# Reading an antibody interface on a MoaD/ThiS family protein

The most distinctive residue of this site is a lysine on one of the target's strands, a positive charge in a surface that also offers hydrophobic side chains and acidic loops. The target is a MoaD/ThiS family protein from an Aerophobetes bacterium, possibly a single domain of it, and the binder is an antibody Fv.

Target sequence: MPEVLVKFYAGLKEKIGKSEVAVKANNPKEAIDALKYKLGDNFSRWVLGKDGLIKDHYVFLVNEQIVNKENLNTKKLKEGDILHIFPPIAGG

Starting Fv: VH: QVQLQQSGADLVRPGASVKLSCTASGFRLTKHFMHWVKQRPEQGLEWIGRINPRNGDTKYAPKFQDKATLTADTSSNTAYLQLSSLTSEDTAVYYCGRDFPFESWGQGTTLTVSS VL: DIVMTQSQKLMSTSVGDRVSITCKASQIISFFVAWYQQKPGQSPKPLIYLASNRATGVPDRFTGSGSGTDFTLTINNVQSDDLADYFCLQTVHLPYTFGAGTKLELK

Predicted complex (target, then binder):
């Protein structure tokens, strides 16, 4: 199972308390699940919606590619990939 | 403090190869993508490619795929851009940049290709 | 390749003014635009990423807006230190592509 590095950006770094976390996952959905398990409420509260997936208007990238709900299970992760989570564009 | 220190200006002959360096301080290369950009007055800024130093994975712009080779040495915390079969079109300033995309930039390396 | 068009090559302004620099993508890129400032002899400095997020250390008089194909960098209360070249960059489709730049100068 590939180990990937997940990076948090902007004000999300402060809310999570870390700028980055390593997790093992085969696809982006498994990476989200691993983050929920490893980080608990700090991650779930700020990042996850009711469906257990990243909230709408957050940006989720695998390397340079956008990942959305339609391709969470179809995007395959490789050892050493970098995943990026940006919080939504907010008014100030 | 995050810094990217690039190798000094270079003057090279057509047909040669050159290897430009970008040494990071204040962070580990293995946690970031490293990008390279070419700048010429008439053609502006052009993205060459990026490397993931953690696993060696690379992506190149098509026009640079046969020109540029990106490598990284994690033990020296240094990224490299190798340019082959140099011509006058390769005369430019070359920048390295960290992360999504280009959060921090090196100071640039001027490459002059002249006979 | 996606073409990023900055239709104004040169803009003249006065200290204290509001200036808007535009960038148009040749296809929909959502909000995947970054903006850079470059002064003569210097490397580009990041200003905005993801259309509207300010990079670390960038004053709040710099704002980014837009989505889809039309993007704007707005500089409120222009300072003499803001006189520079400004470039947009799209970051959604490889190869990443820059606009040709807009030079901001004093009237």

Every structure here, and every gain, loss or tie, is computed rather than measured. Binder residues carry HC or LC for the heavy or light chain, unprefixed residues belong to the target, and numbering is sequential along each chain.

That lysine is Lys7, initially held by HC Lys31, HC His32 and HC Asp99. Each round mutates the running best, beginning with the starting Fv.

## The first CDR loops and the target's strands

Round 1 pairs HC F33W with LC F31W. HC Phe33 rests on Asn63 and Ile82, and LC Phe31 on Val59 and Ile89. With these mutations, the binder likely ranks far below the running best. No reliable pose emerges, so there are no new contacts to read. One or both tryptophans may be too bulky.

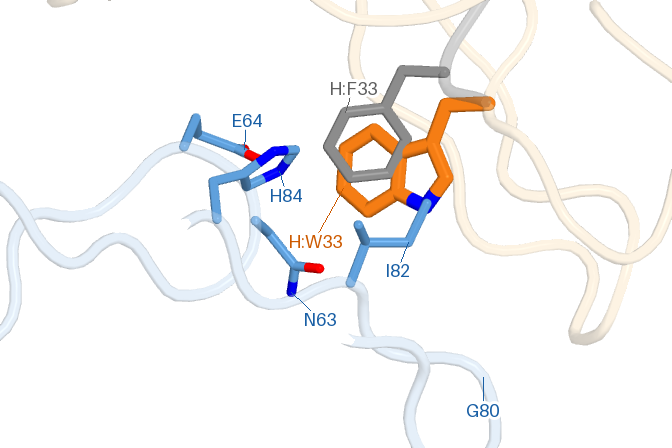
HC F33W near Asn63, Glu64, Ile82 and His84, with the old side chain gray, the new one orange and target residues blue. Throughout, dashed lines are the polar contacts of just the one model drawn; the text goes by what most predictions agree on, which may be fewer bonds.

Round 2 tries HC K31I and LC Y96W. HC Lys31 forms a salt bridge with Glu20 and a backbone hydrogen bond to Lys7, while LC Tyr96 grazes Glu64. Against the running best, the computed outcome is flat, so neither is kept. The isoleucine trades those polar contacts for packing on Leu5, the tryptophan finds no steady partner, and HC Phe100 picks up His84. The new packing may offset the losses.

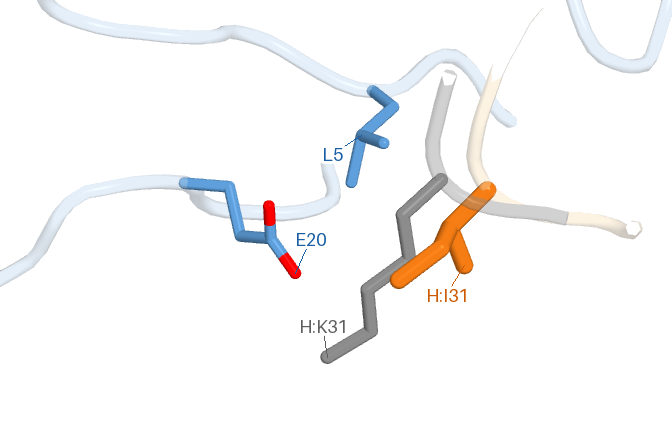
HC K31I beside Leu5 and Glu20.

Round 3 combines HC F33H, at the Asn63/Ile82 contact, with HC F100L, replacing a CDR-H3 ring that lies on Leu61 and Phe86. Predicted binding goes down. The histidine keeps the packing and bonds to the Gly80 backbone, but the leucine makes only a backbone hydrogen bond to Tyr9. HC Lys31 and HC His32 also lose their bonds to Lys7, and the Glu20 salt bridge goes. Those losses plausibly outweigh the gains.

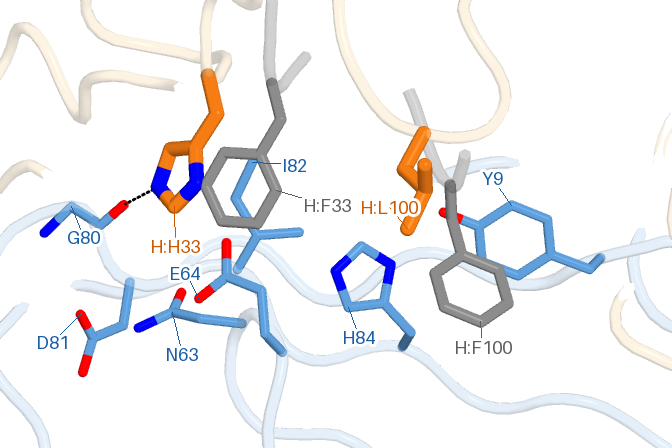
HC F33H and HC F100L with Tyr9, Asn63, Gly80 and Ile82.

Round 4 brings HC K31H, at the Lys7/Glu20 contact, and LC F31Y, at the ring on Val59 and Ile89. This binder likely ranks above the running best, and replaces it. HC His31 packs on Leu5 while keeping the backbone bond to Lys7 and hydrogen bonding to Glu20. LC Tyr31 lies on Phe86 and Ile89 and bonds to the Pro87 backbone. Both combine packing with polar contact, so either could explain the gain.

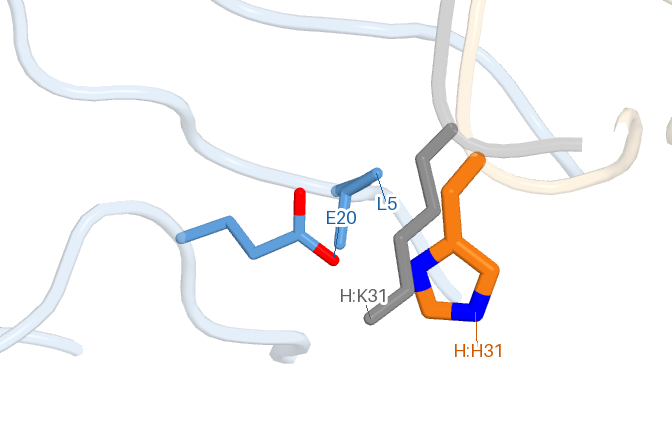
HC K31H beside Leu5 and Glu20.

## Around the Asn63–Glu64 loop

Round 5 makes HC L29F and HC F33K. HC Leu29 has no steady target contact, and HC Phe33 still covers Asn63 and Ile82. The computed outcome is positive for binding, and both carry forward. HC Lys33 forms a salt bridge with Glu64 and hydrogen bonds to His84 and the Asn63 backbone, although HC Asp99 loses its salt bridge to Lys7. HC Phe29 stays off the target. The lysine's fit to this polar spot is the likelier cause, but it is not tested alone.

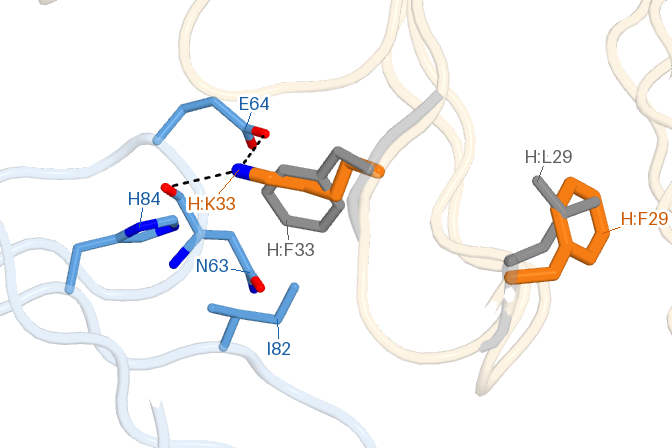
HC F33K and HC L29F, with Asn63, Glu64, Ile82 and His84.

Round 6 applies HC H31K and LC Y31F, restoring the original residues where histidine meets Leu5, Lys7 and Glu20, and tyrosine meets Phe86, Pro87 and Ile89. Predicted binding drops sharply, and the pose becomes uncertain. This supports round 4's pair without separating their contributions.

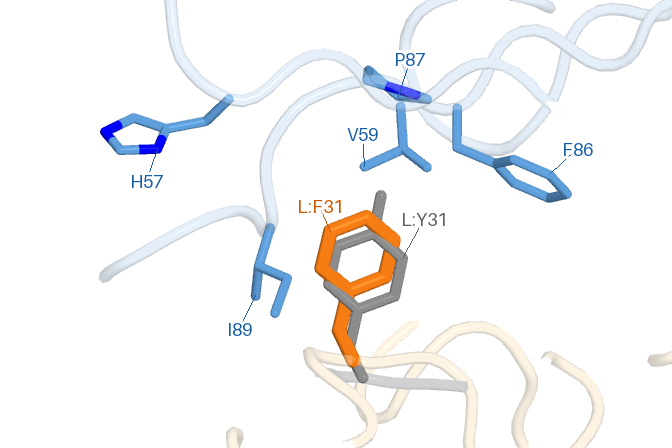
LC Y31F among Val59, Phe86, Pro87 and Ile89.

Round 7 tests HC R50L and LC F32Y. HC Arg50 packs against Glu64 and pairs with its charge, while LC Phe32 sits on Val59 and Phe86. The binder likely ranks far below the running best. The leucine still touches Glu64 but cannot form a salt bridge, the tyrosine swaps Phe86 for Ile66, and HC Lys33 loses His84. Weaker charge pairing and disturbed aromatic packing are both plausible causes.

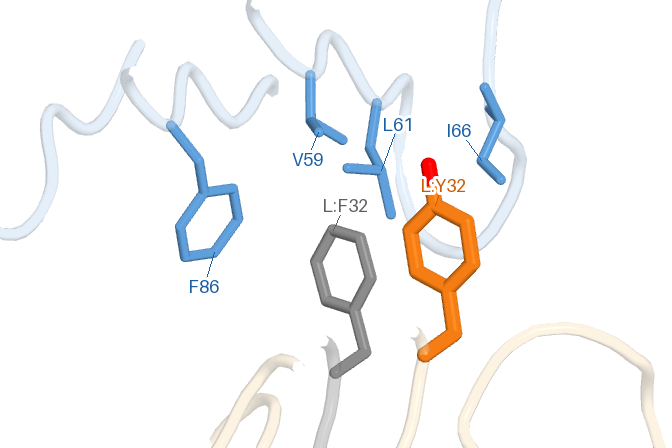
LC F32Y with Val59, Leu61, Ile66 and Phe86.

## CDR-H2 and the Lys78–Asp81 loop

Round 8 uses HC R54H and HC D57Q. HC Arg54 bridges to Glu3 and rests on Gly80, whereas HC Asp57 only brushes Lys78. The computed effect on binding is negative. The histidine keeps Gly80 but loses Glu3, and the glutamine remains peripheral. Being shorter and mostly neutral, histidine is probably a poor substitute in that salt bridge.

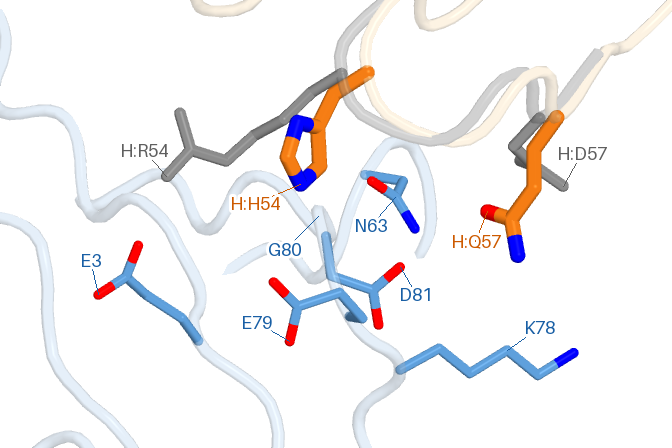
HC R54H and HC D57Q with Glu3, Lys78, Gly80 and Asp81.

Round 9 groups HC H32Q, HC K33T and HC N52S. The old residues bond, respectively, to Lys7, to the Asn63/Glu64/His84 cluster and to the Gly80 backbone. Predicted binding goes down a long way. The glutamine preserves its bond, but the threonine only skims Ile82 and the serine has no lasting contact. These shorter side chains apparently fail to reach, and regaining the bridge from HC Asp99 to Lys7 does not compensate.

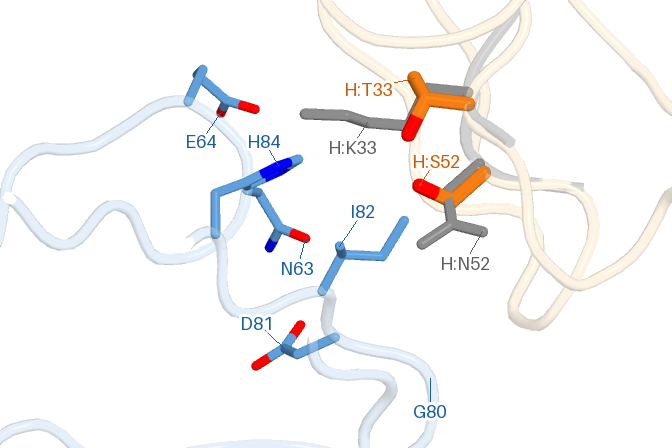
HC K33T and HC N52S with Asn63, Glu64, Gly80, Ile82 and His84.

## The hydrophobic patch and its polar neighbours

Round 10 joins HC K33F, at the Glu64 cluster, to LC Y31M, where tyrosine meets Phe86, Pro87 and Ile89. The binder likely ranks below the running best. The phenylalanine returns to Asn63 and Ile82, and the methionine keeps Phe86 and Ile89 without the Pro87 hydrogen bond. Packing alone seems not to replace the polar contacts.

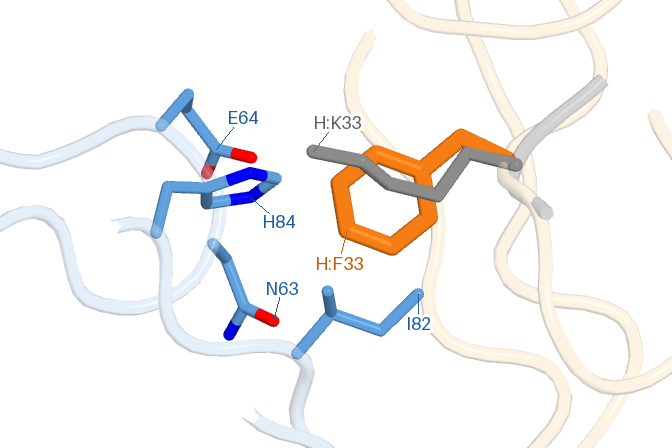
HC K33F with Asn63, Glu64, Ile82 and His84.

Round 11 changes LC S30L, LC N53T and LC T91S. Of the old residues, only LC Asn53 reaches the target, grazing Ala10 and Ile89. The computed outcome is positive, making this the running best. LC Leu30 lightly touches Val59 and Ile66, and the other two have no steady contact. Such faint contacts do not explain the gain.

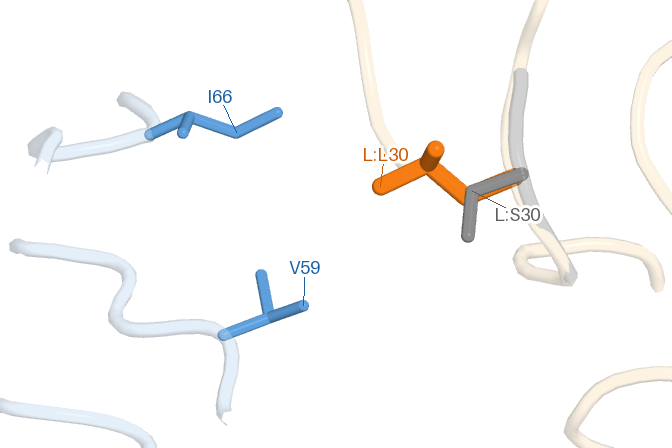
LC S30L near Val59 and Ile66.

Round 12 pairs HC K33F with HC N55D. HC Lys33 now packs on Ile82 alongside its polar contacts, and HC Asn55 bonds to the Glu79 backbone and rests on Gly80. Predicted binding falls steeply. The phenylalanine again only packs, while the aspartate leaves its loop contacts for a salt bridge with Lys78. Even with HC Arg54 also pairing with Glu79, the new bridges apparently cannot cover the losses.

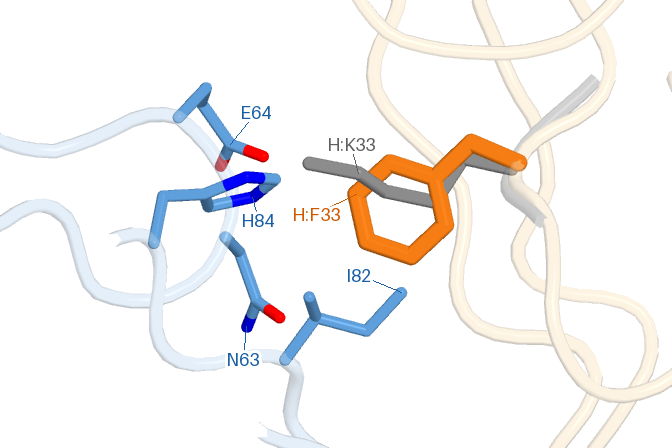
HC K33F against Asn63, Glu64, Ile82 and His84.

Round 13 tries HC H31S and HC K33G, shrinking the histidine on Leu5, Lys7 and Glu20 and the lysine at the Glu64 cluster. The binder likely ranks far below the running best. The serine keeps the hydrogen bonds but loses the packing, and the glycine scarcely meets Ile82. Both positions are probably left underfilled, despite HC Phe100 gaining Leu61 and His84.

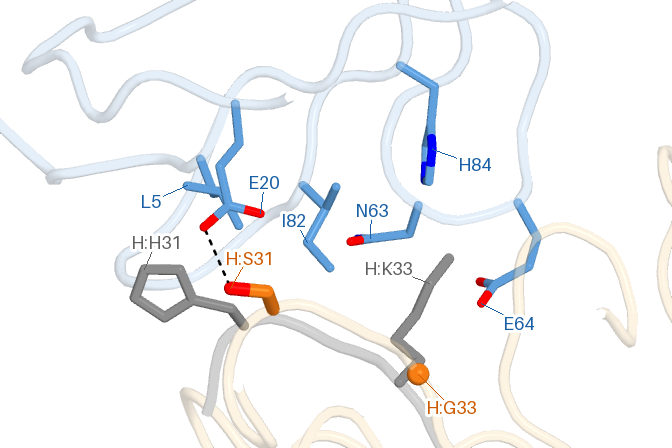
HC H31S and HC K33G with Leu5, Glu20, Asn63, Glu64 and His84.

Round 14 combines HC K33T, again at the Glu64 cluster, with LC F32W, at the ring on Val59 and Phe86. The computed outcome is strongly negative. The threonine loses the lysine's polar contacts, and the tryptophan shifts onto Leu61 and Phe86. LC Tyr31 loses Phe86 and Pro87, suggesting that the larger ring crowds its neighbour.

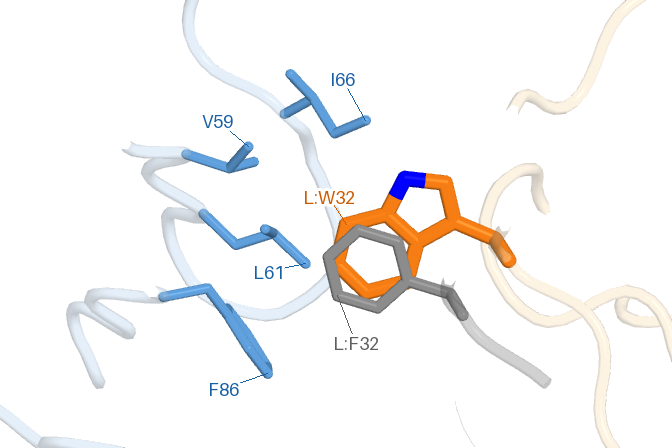
LC F32W among Val59, Leu61, Ile66 and Phe86.

## The rim and the Glu64 region

Round 15 makes HC R28M, LC S52R and LC Y96R. HC Arg28 brushes Glu20, LC Ser52 brushes Ile89, and LC Tyr96 now packs on Glu64. Predicted binding stays put, so none is kept. LC Arg52 packs on Ile89 and Ala90 and bonds to the Ala90 backbone, while the other two only graze their old partners. A gain at the rim may cancel the lost Glu64 packing.

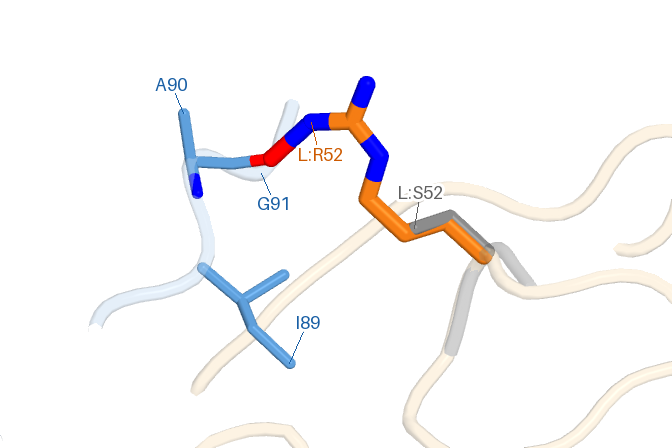
LC S52R beside Ile89, Ala90 and Gly91.

Round 16 revisits HC H31S and HC K33T, at the Leu5/Glu20 and Glu64 contacts, and adds LC V92L, where valine touches Ile66. The binder likely ranks below the running best. The serine keeps only hydrogen bonds, the threonine hardly touches Ile82, and the leucine leaves Ile66 to graze Glu64. HC Phe100 also loses Tyr9 and Phe86, so the cost is probably shared.

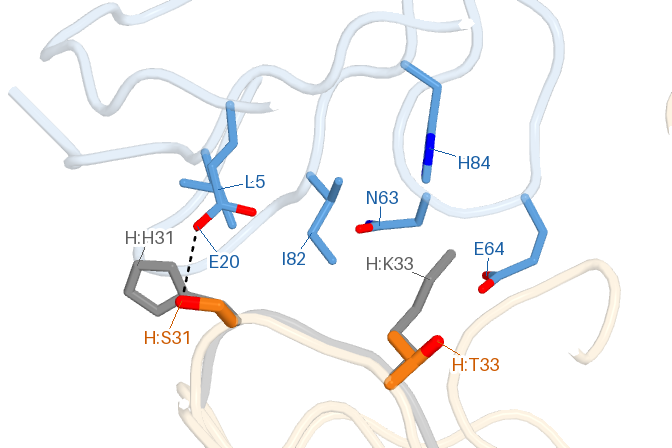
HC H31S and HC K33T with Leu5, Glu20, Glu64, Ile82 and His84.

Round 17 tests HC K33R, at the lysine contacting Asn63, Glu64, Ile82 and His84, with LC F32Y, at the Val59/Phe86 ring. The computed outcome is heavily negative. The arginine keeps all but the Asn63 backbone bond, and the tyrosine loses Phe86, as in round 7. Either may be responsible, so charge alone does not secure the predicted binding.

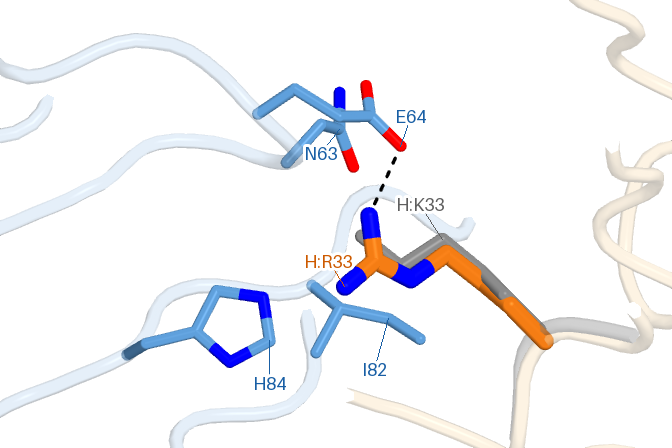
HC K33R with Asn63, Glu64, Ile82 and His84.

## What this surface wants

The overall best comes from round 11 and carries HC L29F, K31H and F33K with LC S30L, F31Y, N53T and T91S. It is predicted to bind far better than the start, with a confidently modelled interface.

Final Fv: VH: QVQLQQSGADLVRPGASVKLSCTASGFRFTHHKMHWVKQRPEQGLEWIGRINPRNGDTKYAPKFQDKATLTADTSSNTAYLQLSSLTSEDTAVYYCGRDFPFESWGQGTTLTVSS VL: DIVMTQSQKLMSTSVGDRVSITCKASQIILYFVAWYQQKPGQSPKPLIYLASTRATGVPDRFTGSGSGTDFTLTINNVQSDDLADYFCLQSVHLPYTFGAGTKLELK

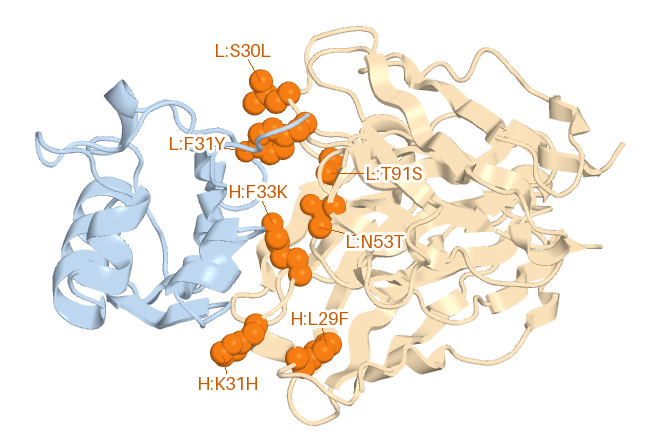
The final complex, with the target pale blue, the binder pale orange and side chains that differ from the start as orange spheres.

Since mutations always come in groups, preferences at single positions are inferences. Around Glu64, the predictions favor positive charge from HC Arg50 and HC Lys33, with the lysine also reaching Asn63, Ile82 and His84. At Leu5, Lys7 and Glu20, they favor HC His31, which both packs and hydrogen bonds, beside HC His32. In CDR-H2, they favor HC Asn52 and HC Asn55 on the Glu79–Gly80 backbone and HC Arg54 paired with Glu3.

The patch around Phe86 appears to want moderately sized aromatics: HC Phe100, LC Phe32 and LC Tyr31, whose hydroxyl can reach the Pro87 backbone. LC Leu50 and LC Val92 add hydrophobic cover on Phe86 and Ile66.

The predictions argue against short or purely hydrophobic residues at HC 33, larger rings at LC 32, and giving up the Glu3 or Glu64 salt bridges.